User: The target is an ASCH domain-containing protein from Alphaproteobacteria. Its site combines strands, loops and short helical stretches, with aromatic side chains beside basic ones.

Target sequence: MADTIPAITVWQPWATLIALKLKPWEFRKWPAPKSLVGRRLAIHAGARPMKKDELKELLLMLRKEGEMGTGLEVEPSIELLERCLAGLALPLSHIVCTVRLGTPILASQLPARYVDSDRINHQMFAWPMEEVRALEPPVPATGAQGFWNWKGADAHG

Starting 70-residue minibinder: MSEEFKEVMEVVEELKEFAKKEGVDPNLVKELQILAMGDDKAMRETFIKALRENGAEILKEYRAMKAALQ

Predicted complex (target, then binder):
């Protein structure tokens, strides 16, 4: 049996924030078609290392604007990011969770502007990250940019 | 003919030319056109703008998603 699922690569800390249910929306340039809605997607943490100044900027936004400016669960996200600044390494080049893709909405329809990787100005559609199942431990994978097929799907259940 | 419909058709024609040039399946452009003509007005207007600004990139990403579903 070919047991693959579509995977999407995102940078850290965003991949882990999804896995911890702290980031309920993934922002994209296009709405998901009906054929993708309801499907399981693997969330792949890319190889790009976290940058200290980007973490500090996100922390500042969390502290100044909270959930309304970031779309993140404020206190747990601050705690995670402070640990990252203090040296906590997050998985790179690993599948960190699977999610069920909900029905997309416009980012402008959310109560706050959400911060996403480095693409906030290009990302007008919010894709719901539902029914998150963290992989413990995360599974190594060399992904591709964007969508790709992850052949390790049997391990996640 | 509404101004919105004219915008959709202009974007679609540009995407068709891009698809021809790059060897992208023209049915994918048709699928994006359907998404751009959906029932929700705000979604339509936003997606038409996204296609005008980033249509080639969106078409390539859409193709990658379709391939990943196979």
């Amino acid at each position: 049996m070919a047991d693959t699922i579509p995977a999407i690569t995102v940078w850290q800390p965003w991949a882990t924030l999804i896995a911890l249910k702290l980031k309920p929306w993934e922002f994209r340039k296009w709405p998901a078609p009906k054929s993708l809605v309801g499907r399981r997607l693997a969330i792949h943490a890319g190889a790009r290392p976290m940058k200290k100044d980007e973490l500090k900027e996100l922390l500042l936004m969390l502290r100044k604007e909270g959930e309304m400016g970031t779309g993140l669960e404020v206190e747990p996200s601050i705690e995670l990011l402070e640990r990252c600044l203090a040296g906590l390494a997050l998985p790179l080049s690993h599948i960190v969770c699977t999610v069920r893709l909900g029905t997309p909405i416009l980012a402008s329809q959310l109560p706050a502007r959400y911060v996403d990787s480095d693409r906030i100005n290009h990302q007008m559609f919010a894709w719901p990250m539902e029914e998150v199942r963290a992989l413990e431990p995360p599974v190594p994978a060399t992904g591709a940019q964007g969508f790709w097929n992850w052949k390790g799907a049997d391990a996640h259940g | 003919m509404s101004e919105e419909f004219k915008e959709v058709m202009e974007v679609v024609e540009e995407l068709k030319e891009f698809a021809k040039k790059e060897g992208v399946d023209p049915n994918l452009v048709k699928e994006l056109q359907i998404l751009a003509m959906g029932d929700d007005k705000a979604m339509r207007e936003t997606f038409i703008k996204a296609l005008r600004e980033n249509g080639a990139e969106i078409l390539k990403e859409y193709r990658a998603m379709k391939a990943a579903l196979q």

Reply: None of these binders has been made or tested, so all structures and outcomes are predictions. The starting design meets the site through its third helix. Throughout, substituted residues are the binder's, and the partners they touch are the target's.

User: The first trial changes phenylalanine 47 to histidine, glutamate 53 to glutamine and alanine 68 to glutamate. Phe47 rests on Trp30, Pro31 and Phe125, Ala68 on Pro6, Phe147 and Trp148, and Glu53 has no steady partner. Is this a stronger binder?

Reply: No, it is predicted to be far weaker. No reliable pose emerges. Polar side chains probably suit these two hydrophobic patches poorly.

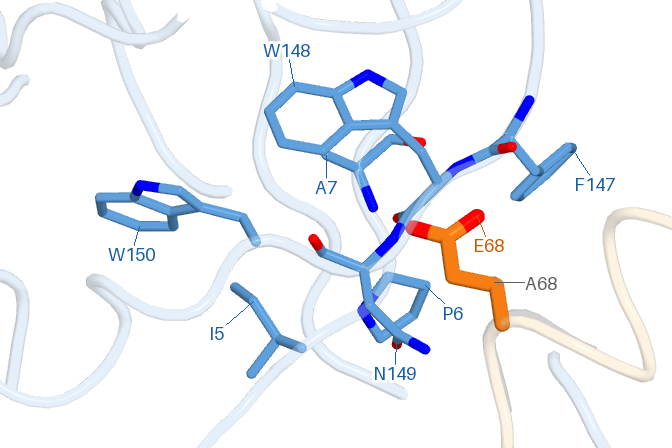
Alanine 68 to glutamate, overlaid on the earlier pose near target Phe147 and Trp148, with the old side chain gray, the new orange and target residues blue. In every panel, a dashed line is a polar contact in that particular model; the text counts only contacts that most of the models share.

User: How does changing threonine 46 to alanine, asparagine 54 to serine and alanine 67 to valine compare? Thr46 contacts Leu106, Met124 and Phe125, Asn54 grazes Lys29, and Ala67 grazes Asn149.

Reply: It outperforms the start in predicted affinity and becomes the working design. Ala46 keeps only Phe125, Ser54 lies against Lys29 and hydrogen-bonds to it, and Val67 has no lasting contact. The new bond or reduced bulk at 46 may help, but neither is isolated.

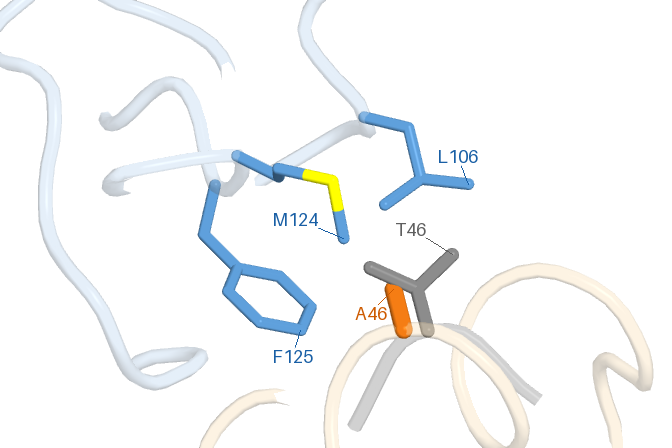
Threonine 46 to alanine, beside target Leu106, Met124 and Phe125.

User: Next come phenylalanine 47 to valine, tyrosine 62 to valine and alanine 64 to phenylalanine. Both original rings touch Trp30, Tyr62 also meets Pro33, and Ala64 meets Phe147. Does binding improve?

Reply: No, predicted binding declines sharply, with no dependable pose. Valines probably cannot replace the rings around target Trp30, and binder Phe64 may crowd its neighbors.

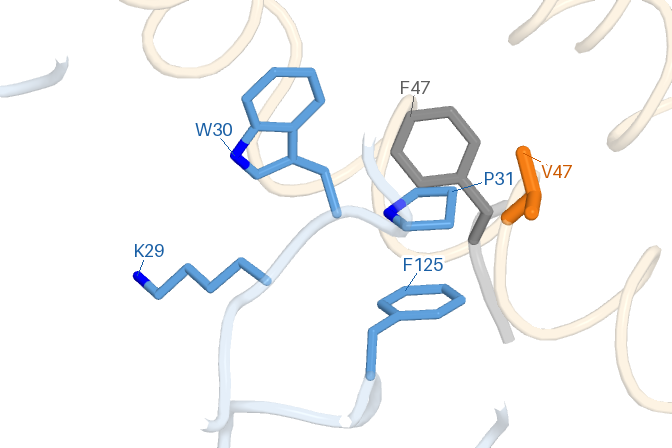
Phenylalanine 47 to valine, beside target Trp30, Pro31 and Phe125.

User: Take alanine 42 to phenylalanine, isoleucine 58 to tyrosine, alanine 68 to isoleucine and leucine 69 to methionine. Ala42 skims Leu106 and Gln109, Ile58 contacts Lys29 and Trp30, Ala68 has a backbone hydrogen bond with Asn149, and Leu69 touches Pro6 and Leu36. Do they strengthen or weaken binding?

Reply: They are predicted to weaken it greatly. The binder's placement becomes uncertain, perhaps because the added bulk holds the helix off the surface.

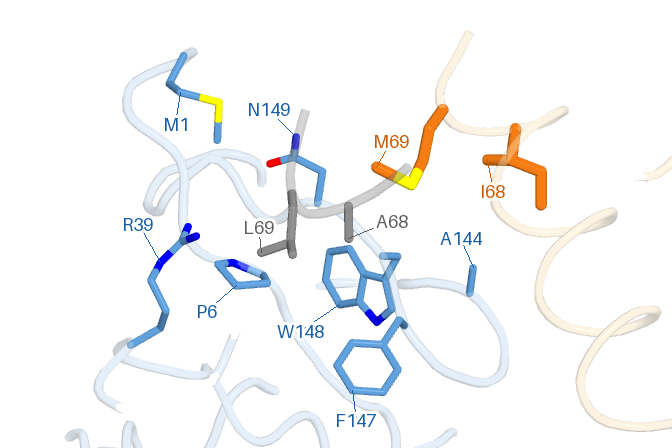
Alanine 68 to isoleucine and leucine 69 to methionine, overlaid on the earlier pose near target Pro6 and Trp148.

User: Predict the consequence of alanine 46 to proline, alanine 50 to glycine and leucine 69 to lysine. Ala46 touches Phe125, Ala50 brushes Lys29, and Leu69 sits against Pro6 and Leu36.

Reply: Probably much weaker engagement, and no convincing pose. Proline and glycine tend to destabilize helices, while lysine brings charge to a nonpolar contact.

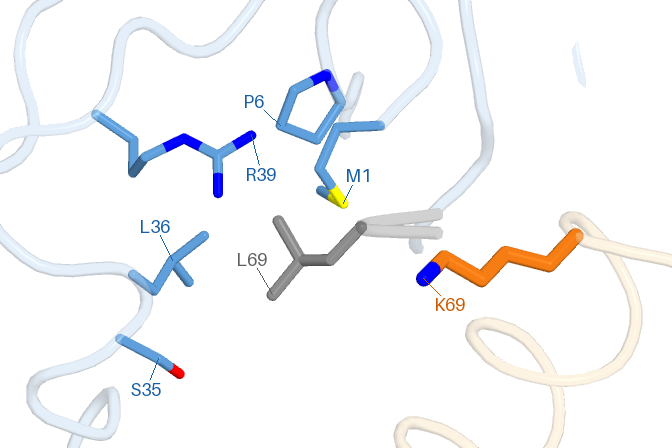
Leucine 69 to lysine, overlaid on the earlier pose near target Pro6 and Leu36.

User: Consider methionine 43 to arginine, leucine 69 to isoleucine and glutamine 70 to aspartate. Met43 lies on Leu106 and Phe125, Leu69 on Pro6 and Leu36, and the terminal Gln70 grazes Asn149. Is association less stable?

Reply: Yes, modelled association is far less stable. Without a trustworthy pose, one plausible cause is arginine's charge on a hydrophobic patch.

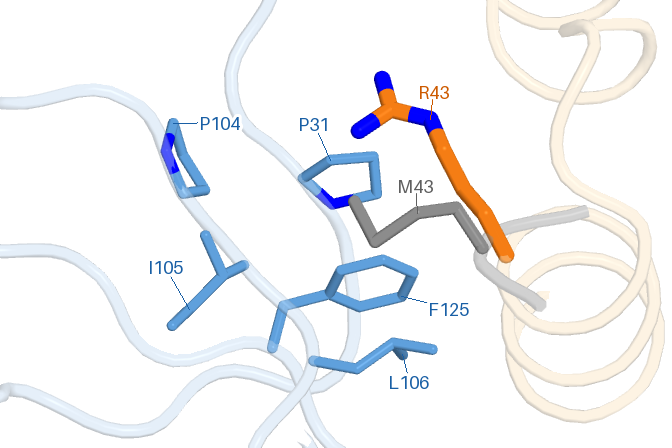
Methionine 43 to arginine, beside target Leu106 and Phe125.

User: Now valine 8 to leucine, serine 54 to asparagine, alanine 64 to glycine and lysine 66 to arginine. Only Ser54 and Ala64 have steady partners, Lys29 and Phe147 respectively. Is this binder stronger?

Reply: No, it is predicted to be much weaker. Asn54 loses Lys29, Gly64 scarcely reaches Phe147, and the other two remain uninvolved. The lost contacts and glycine's flexibility could both matter.

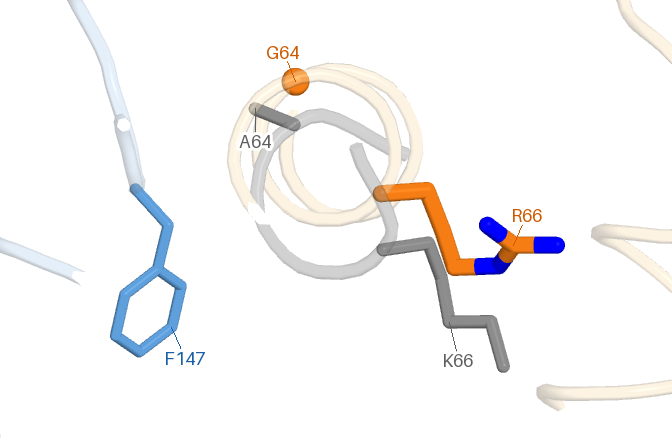
Alanine 64 to glycine and lysine 66 to arginine, with target Phe147.

User: How do leucine 15 to methionine, glutamine 33 to phenylalanine, alanine 56 to valine and leucine 69 to lysine compare? Only Leu69 holds the target, at Pro6 and Leu36.

Reply: Predicted affinity falls far short of the working design's. None of the new residues makes steady contact and the pose shifts, separating binder Ala64 from Phe147 and Met65 from Pro33, and breaking Ala68's bond with Asn149. Leu69 likely anchors this end of the helix.

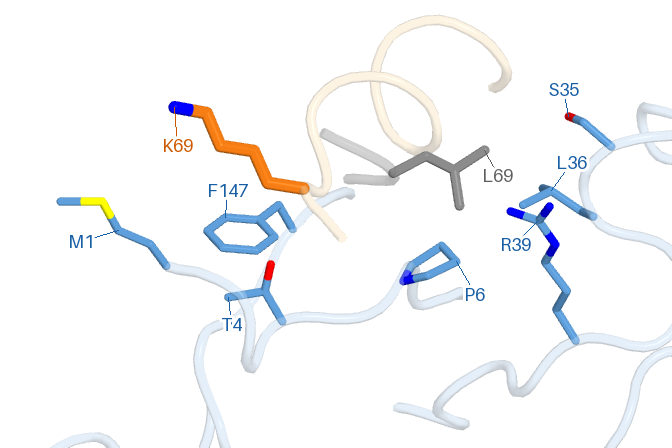
Leucine 69 to lysine, near target Pro6, Leu36 and Arg39.

User: Does binding improve with glutamine 33 to phenylalanine, alanine 46 to glutamate and serine 54 to asparagine? Gln33 has no regular partner, Ala46 meets Phe125, and Ser54 bonds to Lys29.

Reply: No, computed binding declines steeply, leaving no reliable pose. Glutamate may sit poorly beside target Phe125, though the companion substitutions could contribute.

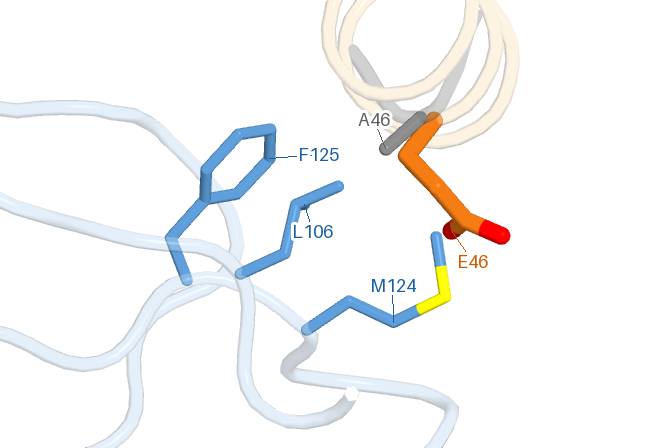
Alanine 46 to glutamate, overlaid on the earlier pose near target Leu106 and Phe125.

User: Next are methionine 43 to tryptophan, tyrosine 62 to methionine and alanine 64 to glutamate. Met43 contacts Leu106 and Phe125, Tyr62 Trp30 and Pro33, and Ala64 Phe147. Stronger or weaker?

Reply: Much weaker, by prediction. Trp43 trades Leu106 for Pro31, Met62 keeps only Trp30, and Glu64 leaves Phe147 to graze Gln145 and Gly146. Binder Leu35 gains Pro31, but Ala46 loses Phe125. The lost packing apparently outweighs the gains.

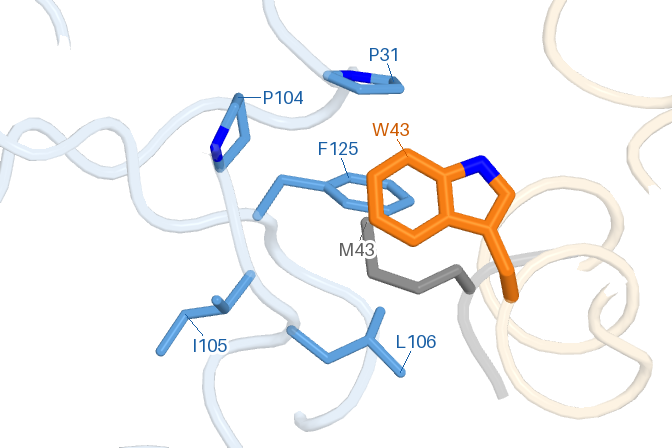
Methionine 43 to tryptophan, beside target Pro31, Leu106 and Phe125.

User: What follows from leucine 35 to isoleucine, methionine 43 to tyrosine and alanine 46 to isoleucine? Leu35, in the second helix, touches Pro33, while Met43 and Ala46 share Phe125.

Reply: Probably far weaker engagement. No pose is convincing, possibly because two bulkier side chains compete for room at target Phe125.

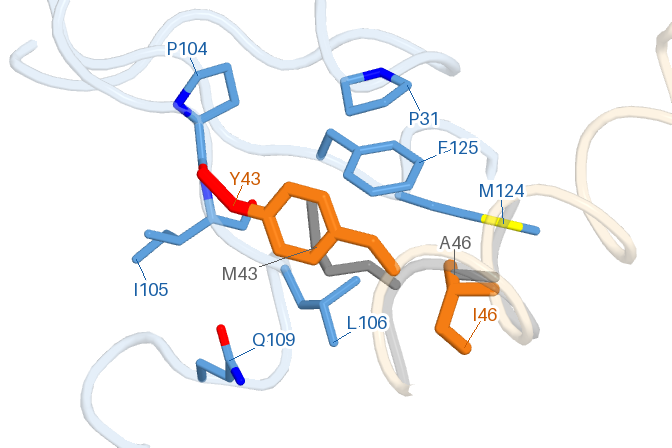
Methionine 43 to tyrosine and alanine 46 to isoleucine, near target Leu106 and Phe125.

User: Do alanine 46 to phenylalanine, phenylalanine 47 to alanine and glutamate 61 to aspartate destabilize association? Ala46 and Phe47 share Phe125, and Glu61 forms a salt bridge with Arg28 and a hydrogen bond with Trp30.

Reply: Yes, predicted stability drops greatly, and the placement is uncertain. Moving the ring one position probably points it away from target Trp30, and the shorter aspartate may miss glutamate's partners.

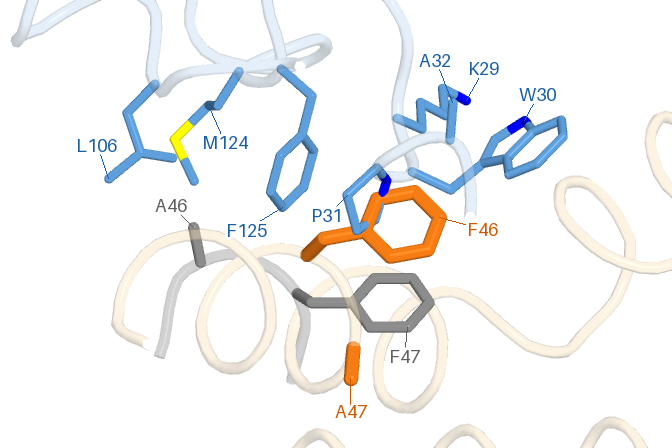
Alanine 46 to phenylalanine and phenylalanine 47 to alanine, overlaid on the earlier pose near target Trp30 and Phe125.

User: Take isoleucine 48 to leucine, glutamate 53 to lysine, alanine 56 to valine and valine 67 to alanine. Glu53 brushes His122, and the rest lack steady contacts. Is this a stronger binder?

Reply: No, it is predicted to be weaker. Lys53 skims Asn121 and Ala67 skims Asn149. These faint contacts do not explain the decline.

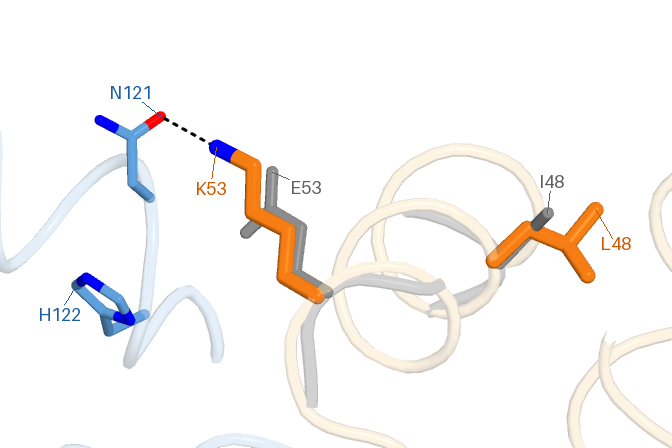
Glutamate 53 to lysine and isoleucine 48 to leucine, with target Asn121 and His122.

User: How do methionine 43 to tryptophan, alanine 68 to leucine and leucine 69 to glutamine compare? Met43 covers Leu106 and Phe125, Ala68 meets Pro6, Trp148 and Asn149, and Leu69 meets Pro6 and Leu36.

Reply: The variant falls far short in predicted affinity. Trp43 adds Pro31, Pro104 and Ile105, but Leu68 loses Pro6 and the backbone bond, and Gln69 only grazes Ser35. Binder Ala46 and Ala64 lose their aromatic partners. Extra contact at one end seemingly cannot offset poorer seating along the helix.

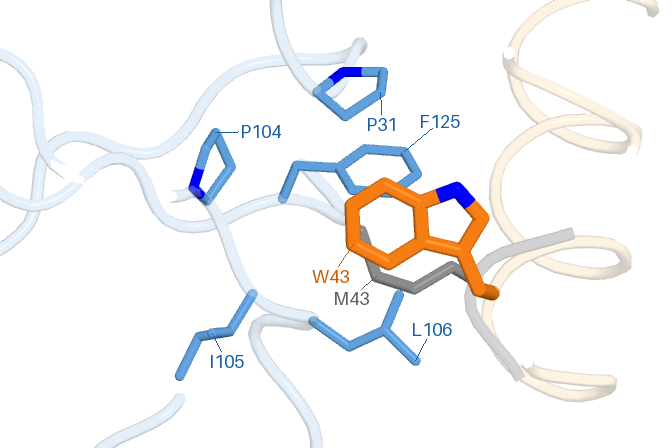
Methionine 43 to tryptophan, near target Pro104, Ile105 and Leu106.

User: Does binding improve with leucine 35 to phenylalanine, leucine 69 to proline and glutamine 70 to lysine? Leu35 touches Pro33, Leu69 touches Pro6 and Leu36, and Gln70 brushes Asn149.

Reply: No, predicted binding declines severely, without a dependable pose. Proline may distort the last helical turn while removing leucine's packing.

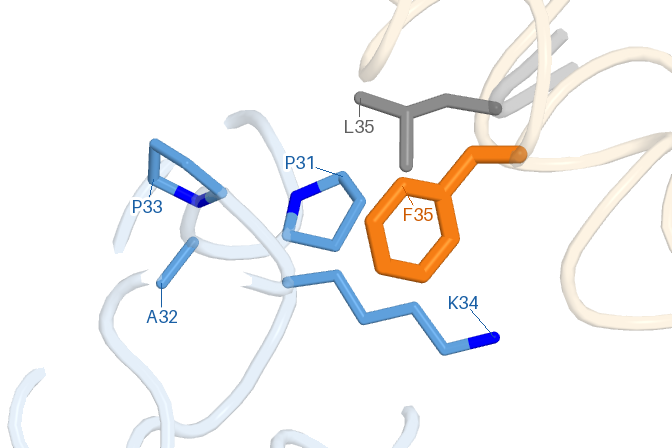
Leucine 35 to phenylalanine, beside target Pro31 and Pro33.

User: Now isoleucine 34 to glutamate, alanine 42 to glutamate, alanine 50 to serine and serine 54 to asparagine. Ile34 has no steady partner, Ala42 skims Leu106 and Gln109, Ala50 brushes Lys29, and Ser54 bonds to it. Do they strengthen or weaken binding?

Reply: They are predicted to strengthen it, and all four enter the working design. Glu42 hydrogen-bonds to Gln109, Ser50 to the backbone of Lys29, and Asn54 to Lys29, while Glu34 stays uninvolved. Binder Leu35 gains Pro31 and Lys49 gains Met124, though Tyr62 loses Pro33. The added hydrogen bonds plausibly help. Asn54 lacks its bond in earlier designs, so its value seems to depend on its neighbors.

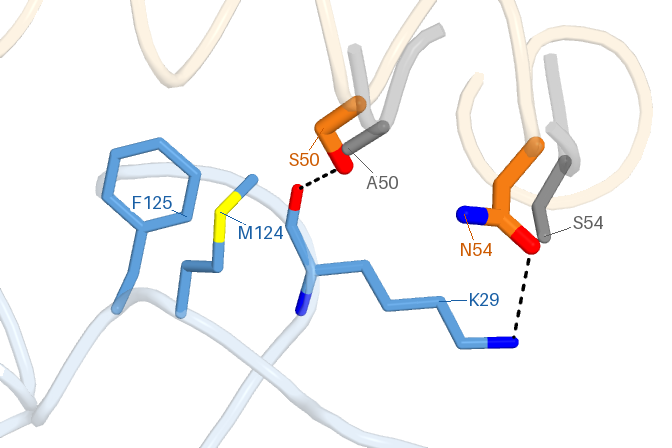
Serine 54 to asparagine and alanine 50 to serine, near target Lys29.

User: Predict the effect of valine 8 to leucine, in the first helix, with valine 24 to isoleucine and aspartate 39 to alanine, both in loops. None has a steady target contact.

Reply: Probably stronger engagement, and all three join the working design. The new residues also lack steady partners, so contacts do not explain the gain. An effect on the binder's own fold is possible.

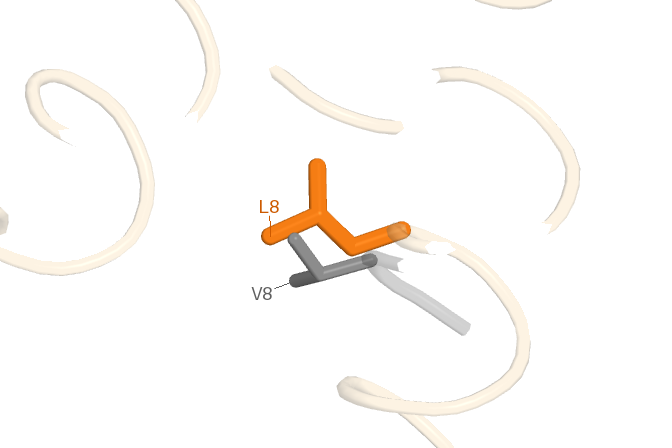
Valine 8 to leucine, with no target residue close enough to draw.

User: Do glutamate 42 to lysine, methionine 43 to phenylalanine, isoleucine 58 to valine and alanine 64 to phenylalanine destabilize association? Glu42 bonds to Gln109, Met43 covers Ile105, Leu106 and Phe125, Ile58 meets Lys29 and Trp30, and Ala64 meets Phe147.

Reply: Yes, modelled association becomes much less stable. Phe43 adds Pro31, but Lys42 loses the bond, Val58 loses Lys29, and Phe64 makes only glancing contacts. The pose shifts, costing binder Leu35 its Pro33 contact and Asn54 its hydrogen bond. The larger rings may displace the helix.

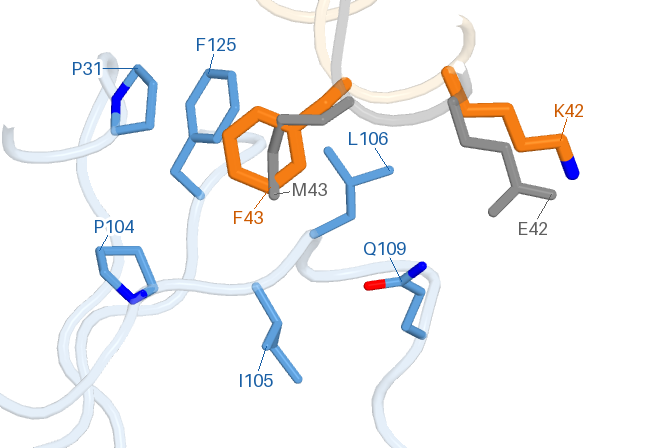
Methionine 43 to phenylalanine and glutamate 42 to lysine, near target Leu106, Gln109 and Phe125.

User: Is the binder stronger with alanine 46 to glutamate, asparagine 54 to glutamate and valine 67 to isoleucine? Ala46 rests on Met124 and Phe125, Asn54 bonds to Lys29, and Val67 grazes Asn149.

Reply: No, it is predicted to be weaker. Glu46 contacts Leu106 and Phe125, Glu54 forms a salt bridge with Lys29, and Ile67 still grazes Asn149. Binder Glu61 gains Phe147, but Lys49 loses its packing against Met124, as does Glu57 against Lys29. The new salt bridge may come at the expense of existing contacts.

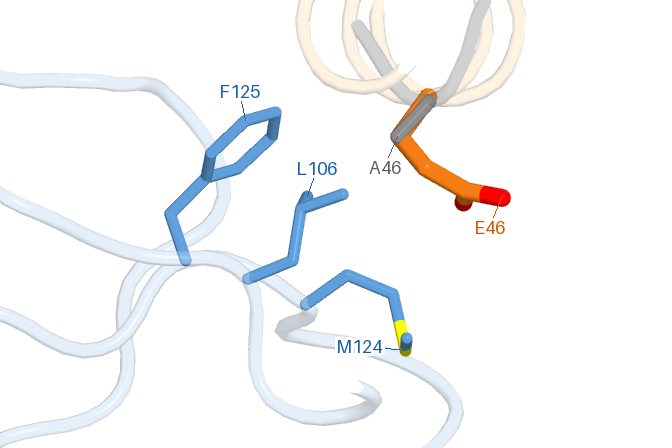
Alanine 46 to glutamate, beside target Leu106, Met124 and Phe125.

User: Which design is best overall?

Reply: The working design from trial 17, which also builds on trials 2 and 16. It is predicted to bind far better than the start, with a confidently modelled interface. Its new residues are Leu8, Ile24, Glu34, Ala39, Glu42, Ala46, Ser50 and Val67, while position 54 is back to asparagine.

Final sequence: MSEEFKELMEVVEELKEFAKKEGIDPNLVKELQELAMGADKEMREAFIKSLRENGAEILKEYRAMKVALQ

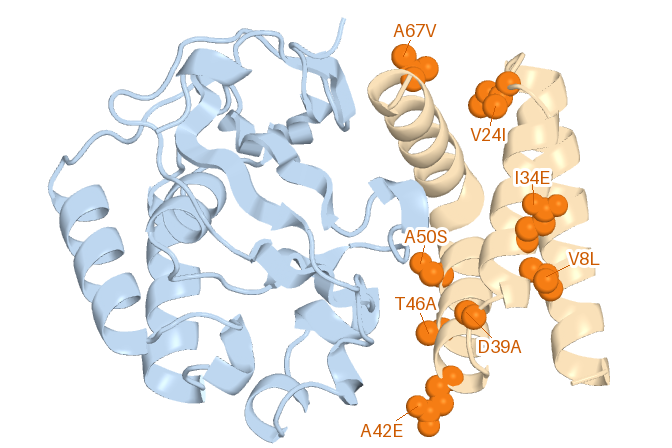
The whole final complex, with the target pale blue, the binder pale orange and side chains that differ from the start as orange spheres.

User: What does this target want from a binder?

Reply: The predictions favor a closely seated helix with a hydrophobic face. Binder Phe47, Ile58, Tyr62 and Met65 gather around target Trp30. A flexible Met43 covers Ile105, Leu106 and Phe125, Leu69 meets Leu36, and Leu35 lies on Pro31 and Pro33. Small alanines at 46, 64 and 68 fit against the target's Phe125, Phe147 and Trp148.

They also favor matched polar groups: binder Glu42 for target Gln109, Glu61 for Arg28 and Trp30, and Ser50, Asn54 and Glu57 for Lys29.

Because every trial combines substitutions, individual preferences remain inferences. With that caution, the predictions argue against rings or charge at binder position 43, bulk or charge at those three alanines, replacing Phe47 or Leu69, and proline or glycine in the binding helix.